# A helical minibinder against the lipoprotein Blc

The surface that this binder covers on Blc, a bacterial outer membrane lipoprotein, consists of loops rich in aromatic side chains and the β-strands beside them. The 68-residue minibinder lays its second helix across this patch, while its first helix meets one of the loops.

Target sequence: MKKILQCIRYLALFTLPATLSGCLGYPAGVAPVSDFDINRYLGKWYEIARLDHPFERGLSEVTAEYSLREDDSVKVLNQGYSAADSEWESATGVARFVTGTDQGYLKVSFFGPFYGSYVVFELDHDNYEWAFVSGPNHDYLWLLSRSPHPDEALKARFVSTAKARGFDTTALIFVEHGALAPPSP

Starting binder sequence: MTEEERIMARLAREKLRRFMREVQKVKPNPDSYESLFTLYLAAGNFAEEYGVEDPDELAEEVLEELRQ

Folding the sequences together gives this model.
């Protein structure tokens, strides 16, 4: 009961249409970037680091690929390798902008009517070479890069930034890349 | 945990289980990447609807049932 009332109060302050689907939103201190250009964000991203969840647990070689669909929604193709099962995993989803196409605030679904927040809160605006991404709360955090092996300075900046924004950086997993090639979609 | 909280958690789990059984007809492997993403997104939404504090625990309970 109290959690539902808190979400209603937050909706009344700023967050639009999230009342029954709950708290799409984003954590305090993790505002979406402005001047976001989806056309520069498309293509392949390597997941360099994550806060772990069962849907990615044990996966290496993790990538995300984004492309525009005919209805201007974003196709999401996530891939990763499971050493435990000796096989590649993939998931195809759809992302849509929540507040406007110039904000790094999207929502993602893989099956059915349920969406989760995808918030770009730091971005390489000059070259779109890296991005820091959050979900609906501080348990969801990713470092994305166009390179599978970004330099140590980027990783250090990510950790420092994430810690300052309230994420538990001691739980970060840095993802292994380069040993395997995923199957073609 | 109050009796009301216990009832709400049971209702959320029932709704999530029912939804995921429908998903399983199309995505039969409950441990696939796509099924797990779907489960955790749905769990978050049902937990919010019913005031459940730990959506990840809700998801894991249903996941164990789906594996059977």
């Amino acid at each position: 009961m109290k959690k539902i009332l808190q979400c209603i109060r937050y909706l009344a302050l700023f967050t639009l249409p999230a009342t029954l689907s709950g708290c799409l939103g984003y954590p305090a201190g993790v505002a979406p970037v402005s001047d976001f250009d989806i056309n520069r964000y498309l293509g392949k991203w390597y997941e360099i680091a994550r806060l772990d969840h069962p849907f990615e647990r044990g996966l290496s070689e993790v990538t995300a690929e984004y492309s525009l669909r005919e209805d201007d929604s974003v196709k999401v193709l996530n891939q990763g390798y499971s050493a435990a099962d000796s096989e590649w995993e993939s998931a195809t989803g759809v992302a849509r902008f929540v507040t406007g196409t110039d904000q790094g605030y999207l929502k993602v679904s893989f099956f059915g009517p349920f969406y989760g927040s995808y918030v770009v809160f730091e971005l390489d605006h000059d070259n779109y070479e890296w991005a820091f991404v959050s979900g609906p709360n501080h348990d969801y955090l990713w470092l994305l890069s166009r390179s599978p092996h970004p330099d140590e300075a980027l990783k250090a900046r990510f950790v420092s930034t994430a810690k300052a924004r309230g994420f538990d950086t001691t739980a970060l997993i840095f993802v292994e890349h380069g040993a395997l090639a995923p199957p073609s979609p | 945990m109050t009796e009301e909280e216990r009832i709400m958690a049971r209702l959320a789990r029932e709704k999530l289980r029912r939804f995921m059984r429908e998903v399983q007809k199309v995505k039969p492997n409950p441990d696939s990447y796509e099924s797990l993403f779907t489960l955790y997104l749905a769990a978050g939404n049902f937990a919010e609807e019913y005031g459940v504090e730990d959506p990840d625990e809700l998801a894991e309970e249903v996941l164990e049932e789906l594996r059977q």

All structures and binding changes here are computed rather than measured, and reflect how a model judges each variant's interface. Each mutant is compared with the parent sequence, meaning the best design up to that point.

## Helix 2 along the strands and loops

The first mutant carries E34H, at a helix 2 glutamate that rests against target Ala91. The edit is predicted to be harmless, with no clear gain, so the parent sequence stays. The pose shifts, and His34 keeps Ala91, reaches target Phe110 and hydrogen bonds to the backbone of Thr92 and Phe110. Losses elsewhere, including the contact between binder Leu41 and target Phe114, may offset these bonds.

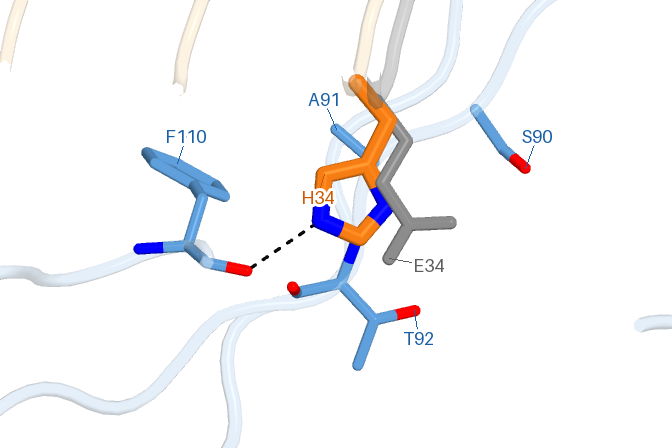
E34H is shown with the old side chain in gray, the new one in orange, and target Ser90, Ala91, Thr92 and Phe110 in blue. In every panel, a dashed line is a polar contact in that particular model; some don't hold up in repeat predictions, and the text doesn't count them.

The next mutant pairs E34L, at the same site beside Ala91, with E48A, which replaces a helix 2 glutamate touching target Gly22. Predicted binding is about the same, and neither edit is kept. Leu34 only grazes the nearby strand and loop, and Ala48 brushes target Cys23. Neither glutamate appears essential in this setting.

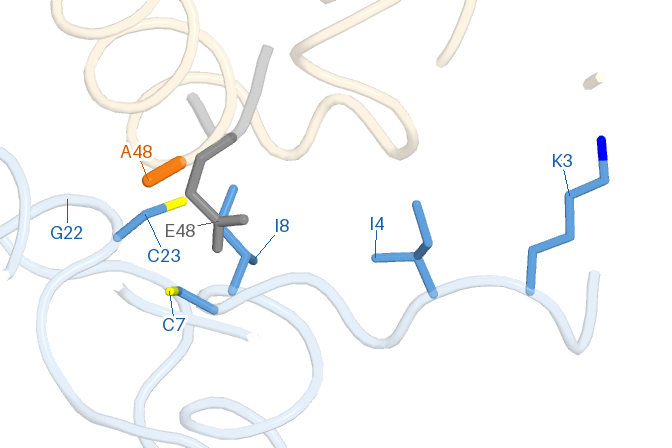
E48A is shown with nearby target residues, including Lys3, Gly22 and Cys23.

L41I alters a helix 2 leucine that lies against target Phe114 and Tyr115. This mutant is predicted to bind better and becomes the parent sequence. Ile41 holds both contacts and adds target Gly116. As the pose shifts, binder Tyr33 gains a hydrogen bond to target Asn78 while giving up some other contacts. Isoleucine branches closer to the backbone than leucine, a shape that may seat the helix better against the loop.

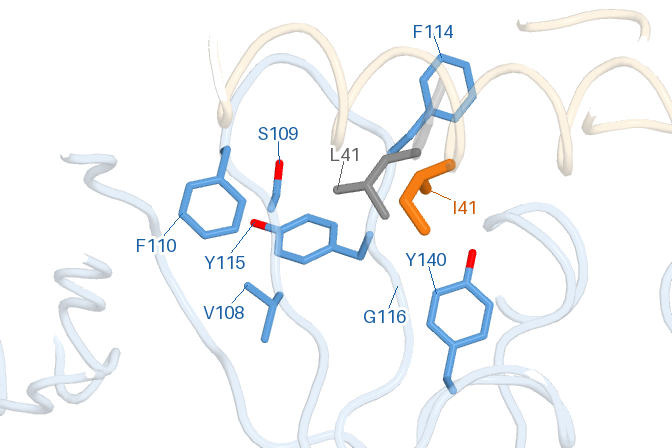
L41I is shown among target Val108, Phe110, Phe114, Tyr115 and Gly116.

## Around target Phe111 and Phe114

F46N replaces a helix 2 phenylalanine that contacts target Phe114. It is predicted to weaken binding greatly and is dropped. Asn46 makes no lasting contact with the target, and the binder moves. A short polar amide is probably a poor substitute for the nonpolar surface that met the Phe114 ring.

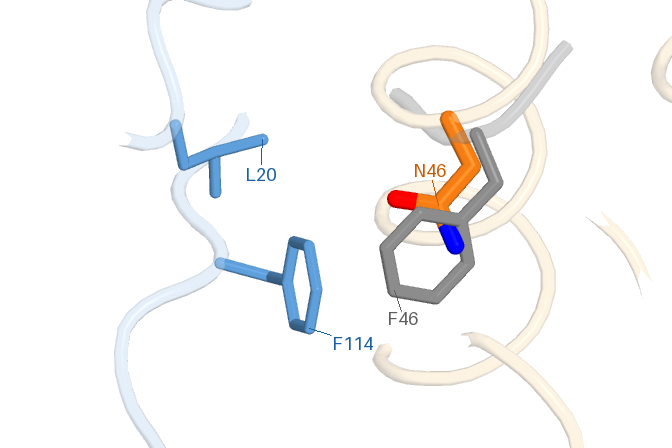
F46N is shown with target Leu20 and Phe114.

In helix 1, V23Y changes a valine that touches target Phe111. The mutant is predicted to bind worse, so valine stays. Tyr23 still meets Phe111, but in the altered pose binder Val26 loses that ring and binder Tyr33 loses its hydrogen bond to target Asn78. The larger side chain may displace its neighbors from the loop.

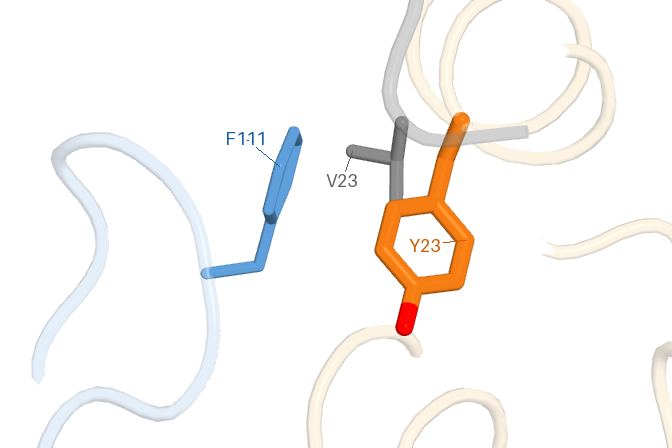
V23Y is shown beside target Phe111.

## Around target Phe55 and Phe110

Y33F and E48W are made together. Binder Tyr33 contacts target Phe55, Glu56, Ala91 and Phe110 and hydrogen bonds to Asn78, while Glu48 only skims target Gly22 and Cys23. The pair is predicted to diminish binding and is not retained. Phe33, lacking the hydroxyl, loses the hydrogen bond and the Glu56 contact, whereas Trp48 settles against target Leu20, Gly22 and Cys23. The missing hydroxyl is a plausible cause, but its effect cannot be separated from that of the tryptophan.

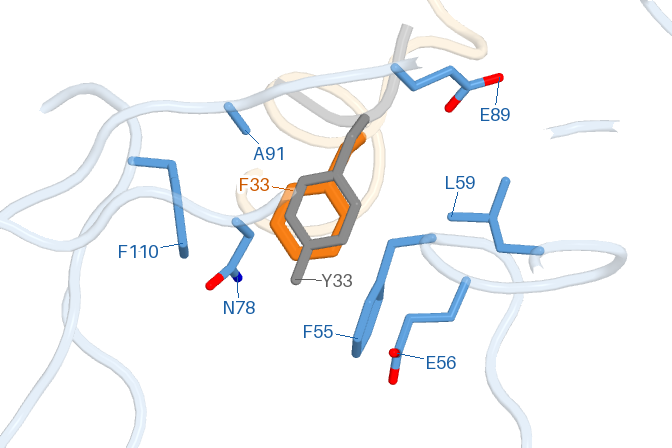
Y33F is shown with target Phe55, Glu56, Asn78, Ala91 and Phe110.

Another mutant combines L36V, at a helix 2 leucine touching target Pro54 and Phe55, with F46K, opposite target Phe114. It is predicted to be very harmful, and the parent sequence stands. Val36 keeps both partners, but Lys46 finds no stable contact. The pose changes, and binder Asn45 also leaves Phe114. The resemblance to F46N suggests that position 46 needs a hydrophobic residue, although L36V may contribute.

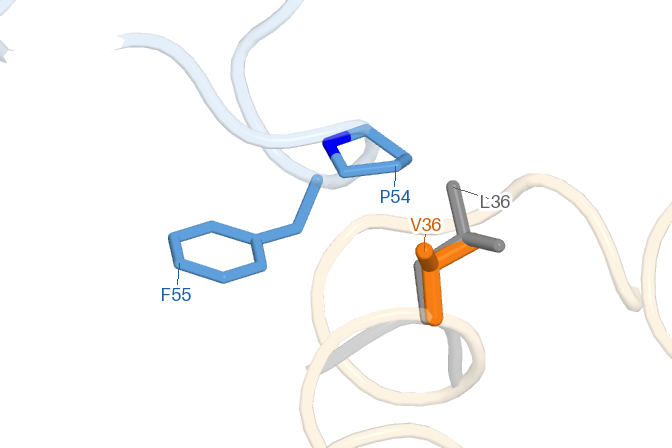
L36V is shown next to target Pro54 and Phe55.

F37L replaces a helix 2 ring that sits against target Phe55 and Phe110. The edit is predicted to strengthen binding and joins L41I in the parent sequence. Leu37 touches the same rings from a shifted pose. Binder Phe19 trades target Pro113 for Phe111, and binder Tyr33 regains target Leu59 and Gln79 while losing Phe110 and the Asn78 hydrogen bond. The smaller leucine may fit more easily between the rings, and that hydrogen bond is evidently dispensable in the model.

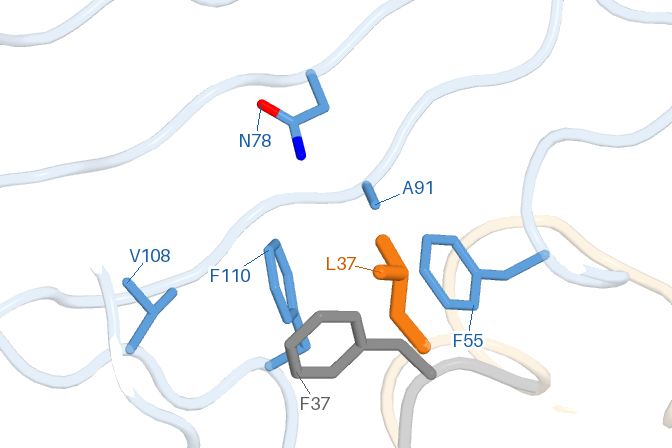
F37L is shown with target Phe55, Asn78, Ala91, Val108 and Phe110.

I41M changes the isoleucine that now contacts target Phe110, Phe114, Tyr115 and Gly116. This mutant is predicted to bind far worse, and Ile41 is retained. Met41 reaches target Val108 and Phe110 but loses the stretch from Phe114 to Gly116. Leucine, isoleucine and methionine are all hydrophobic and similar in size, so their differences here probably come from shape.

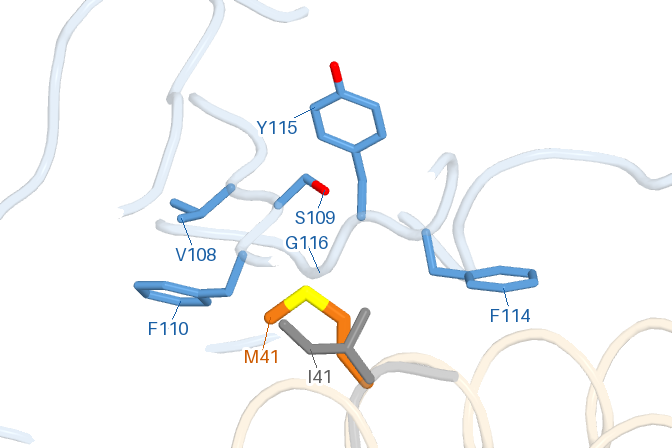
I41M is shown among target Val108, Phe110, Phe114, Tyr115 and Gly116.

## The interface rim and the binder's outer surface

E34K is next combined with L36V. In the parent sequence, Glu34 touches target Ala91 and hydrogen bonds to the Thr92 backbone, and Leu36 touches target Phe55. The combination is predicted to weaken binding sharply and is discarded. The model cannot place this binder reliably, so there are no new contacts to interpret. Lysine's side chain cannot accept a hydrogen bond as glutamate's can, which may matter. However, both mutants containing L36V fare badly, so either edit could be responsible.

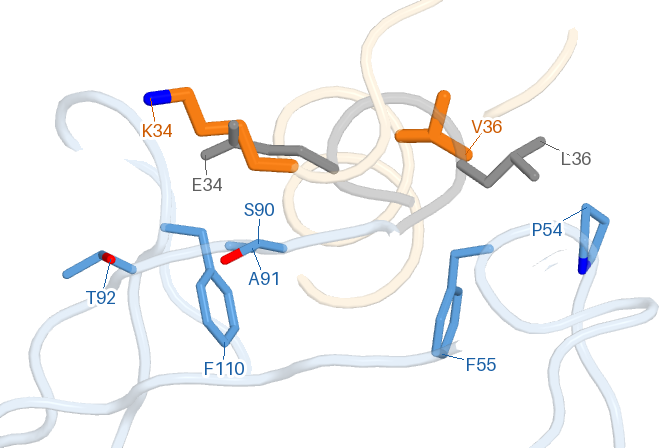
E34K and L36V are shown with target Pro54, Phe55, Ala91, Thr92 and Phe110.

R17L replaces a helix 1 arginine that has no regular partner on the target. It is predicted to be harmless but is not carried forward. Leu17 also stays clear of the target, which probably explains the outcome, although binder Phe19 regains target Pro113.

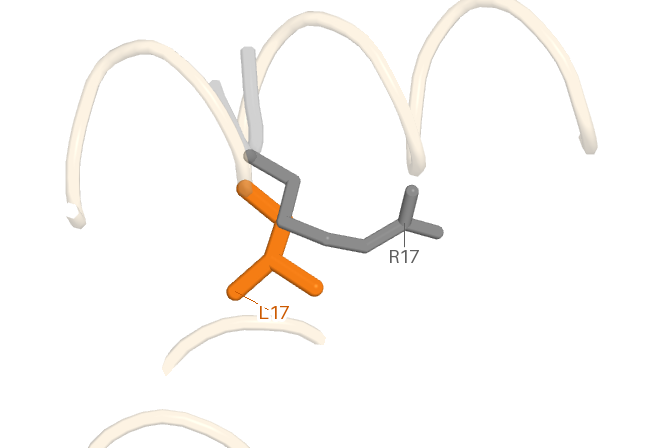
R17L is shown with no target residue near enough to draw.

E34Q and F46I together alter the glutamate at target Ala91 and Thr92 and the phenylalanine at target Phe114. They are predicted to boost binding, and both enter the parent sequence. Gln34 keeps the old contacts and adds a hydrogen bond to the backbone of target Phe110. Ile46 maintains contact with Phe114, while binder Lys27 leaves target Phe111.

Glutamine's amide can both donate and accept hydrogen bonds, which may suit the target backbone here, and isoleucine preserves the nonpolar contact that asparagine and lysine lose. Neither edit can be credited alone, especially as His34 bonds to the same residues without a predicted gain.

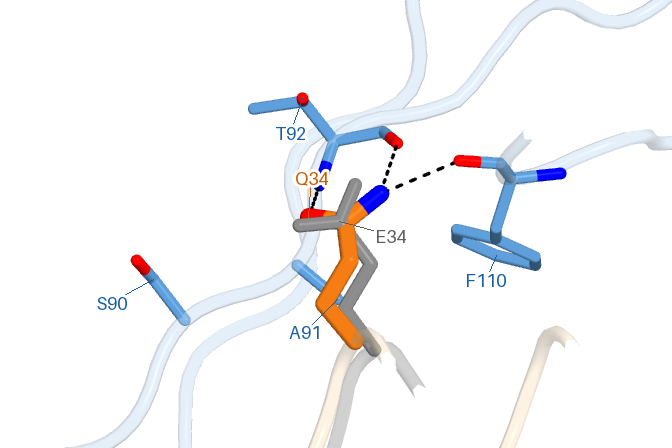
E34Q is shown with target Ser90, Ala91, Thr92 and Phe110.

D31N, at a binder loop residue with no persistent target contact, is paired with L37P, at the leucine against target Phe55 and Phe110. The pair is predicted to be harmful and is left out. Asn31 remains off the interface and Pro37 still touches both rings, but binder Tyr33 loses target Phe55 and a backbone hydrogen bond to Glu89. Proline lacks a backbone NH and may distort this part of helix 2, though an effect of D31N is not excluded.

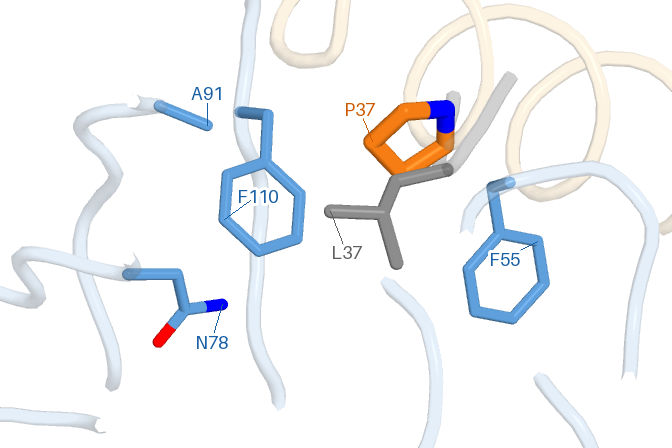
L37P is shown with target Phe55, Asn78, Ala91 and Phe110.

E22I changes a helix 1 glutamate that only just reaches target Phe111. Predicted binding is essentially unchanged, and the parent sequence is kept. The contact made by Ile22 is equally marginal, so the position is probably too peripheral for added hydrophobicity to help.

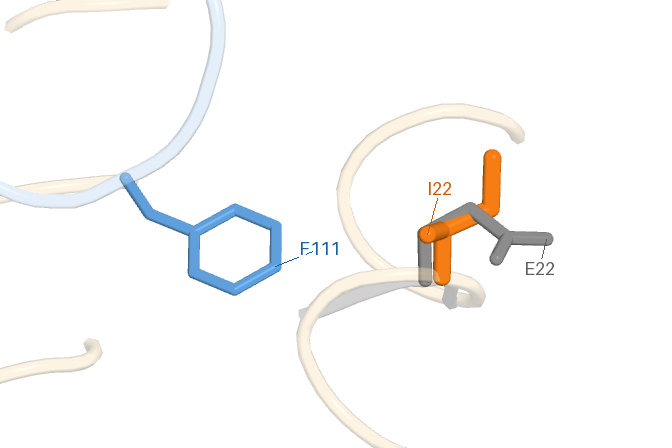
E22I is shown near target Phe111.

E4Q lies early in helix 1, where the glutamate does not engage the target. The edit is predicted to be neutral and is not adopted. Gln4 likewise has no lasting partner, so the charge here seems to matter little.

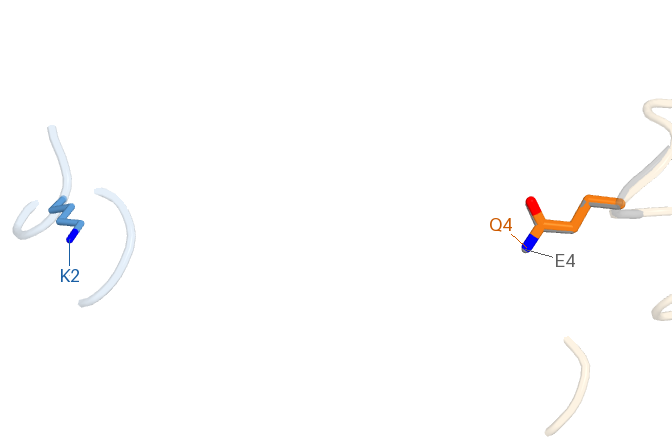
E4Q is shown with target Lys2.

## The whole interface

The best design in the series carries E34Q, F37L, L41I and F46I. It is predicted to bind far better than the starting design, and its interface is modelled with confidence.

Final binder sequence: MTEEERIMARLAREKLRRFMREVQKVKPNPDSYQSLLTLYIAAGNIAEEYGVEDPDELAEEVLEELRQ

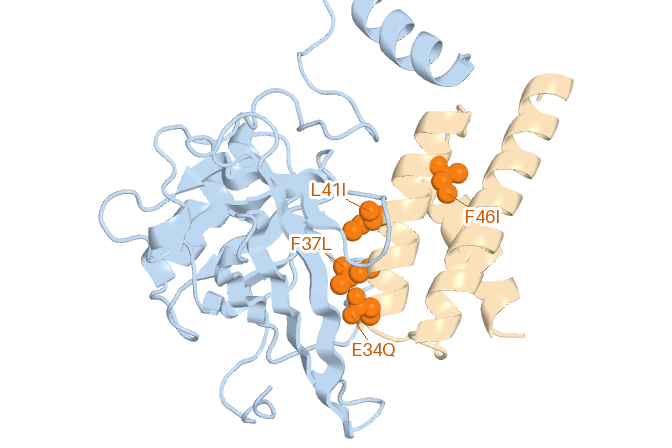
The final complex is shown with the target in pale blue, the binder in pale orange, and the side chains that differ from the start as orange spheres.

The predictions favor a binder that meets Blc's aromatic loops with branched aliphatic side chains on helix 2. These are leucine at 37 against target Phe55 and Phe110, isoleucine at 41 against Phe110, Phe114 and Tyr115, and a hydrophobic residue such as isoleucine at 46 against Phe114. Toward the strands, they favor keeping binder Tyr33 and accommodate glutamine at 34, which hydrogen bonds to the target backbone. On helix 1, Phe19, a compact Val23 and Val26 cover target Phe111.

The predictions argue against polar or charged residues at binder position 46, methionine at 41 and a bulky tyrosine at 23. Proline at 37, lysine at 34, valine at 36, phenylalanine at 33 and tryptophan at 48 also call for caution, although each appears only alongside another edit. The edits at peripheral positions 4, 17 and 22 make little difference to predicted binding.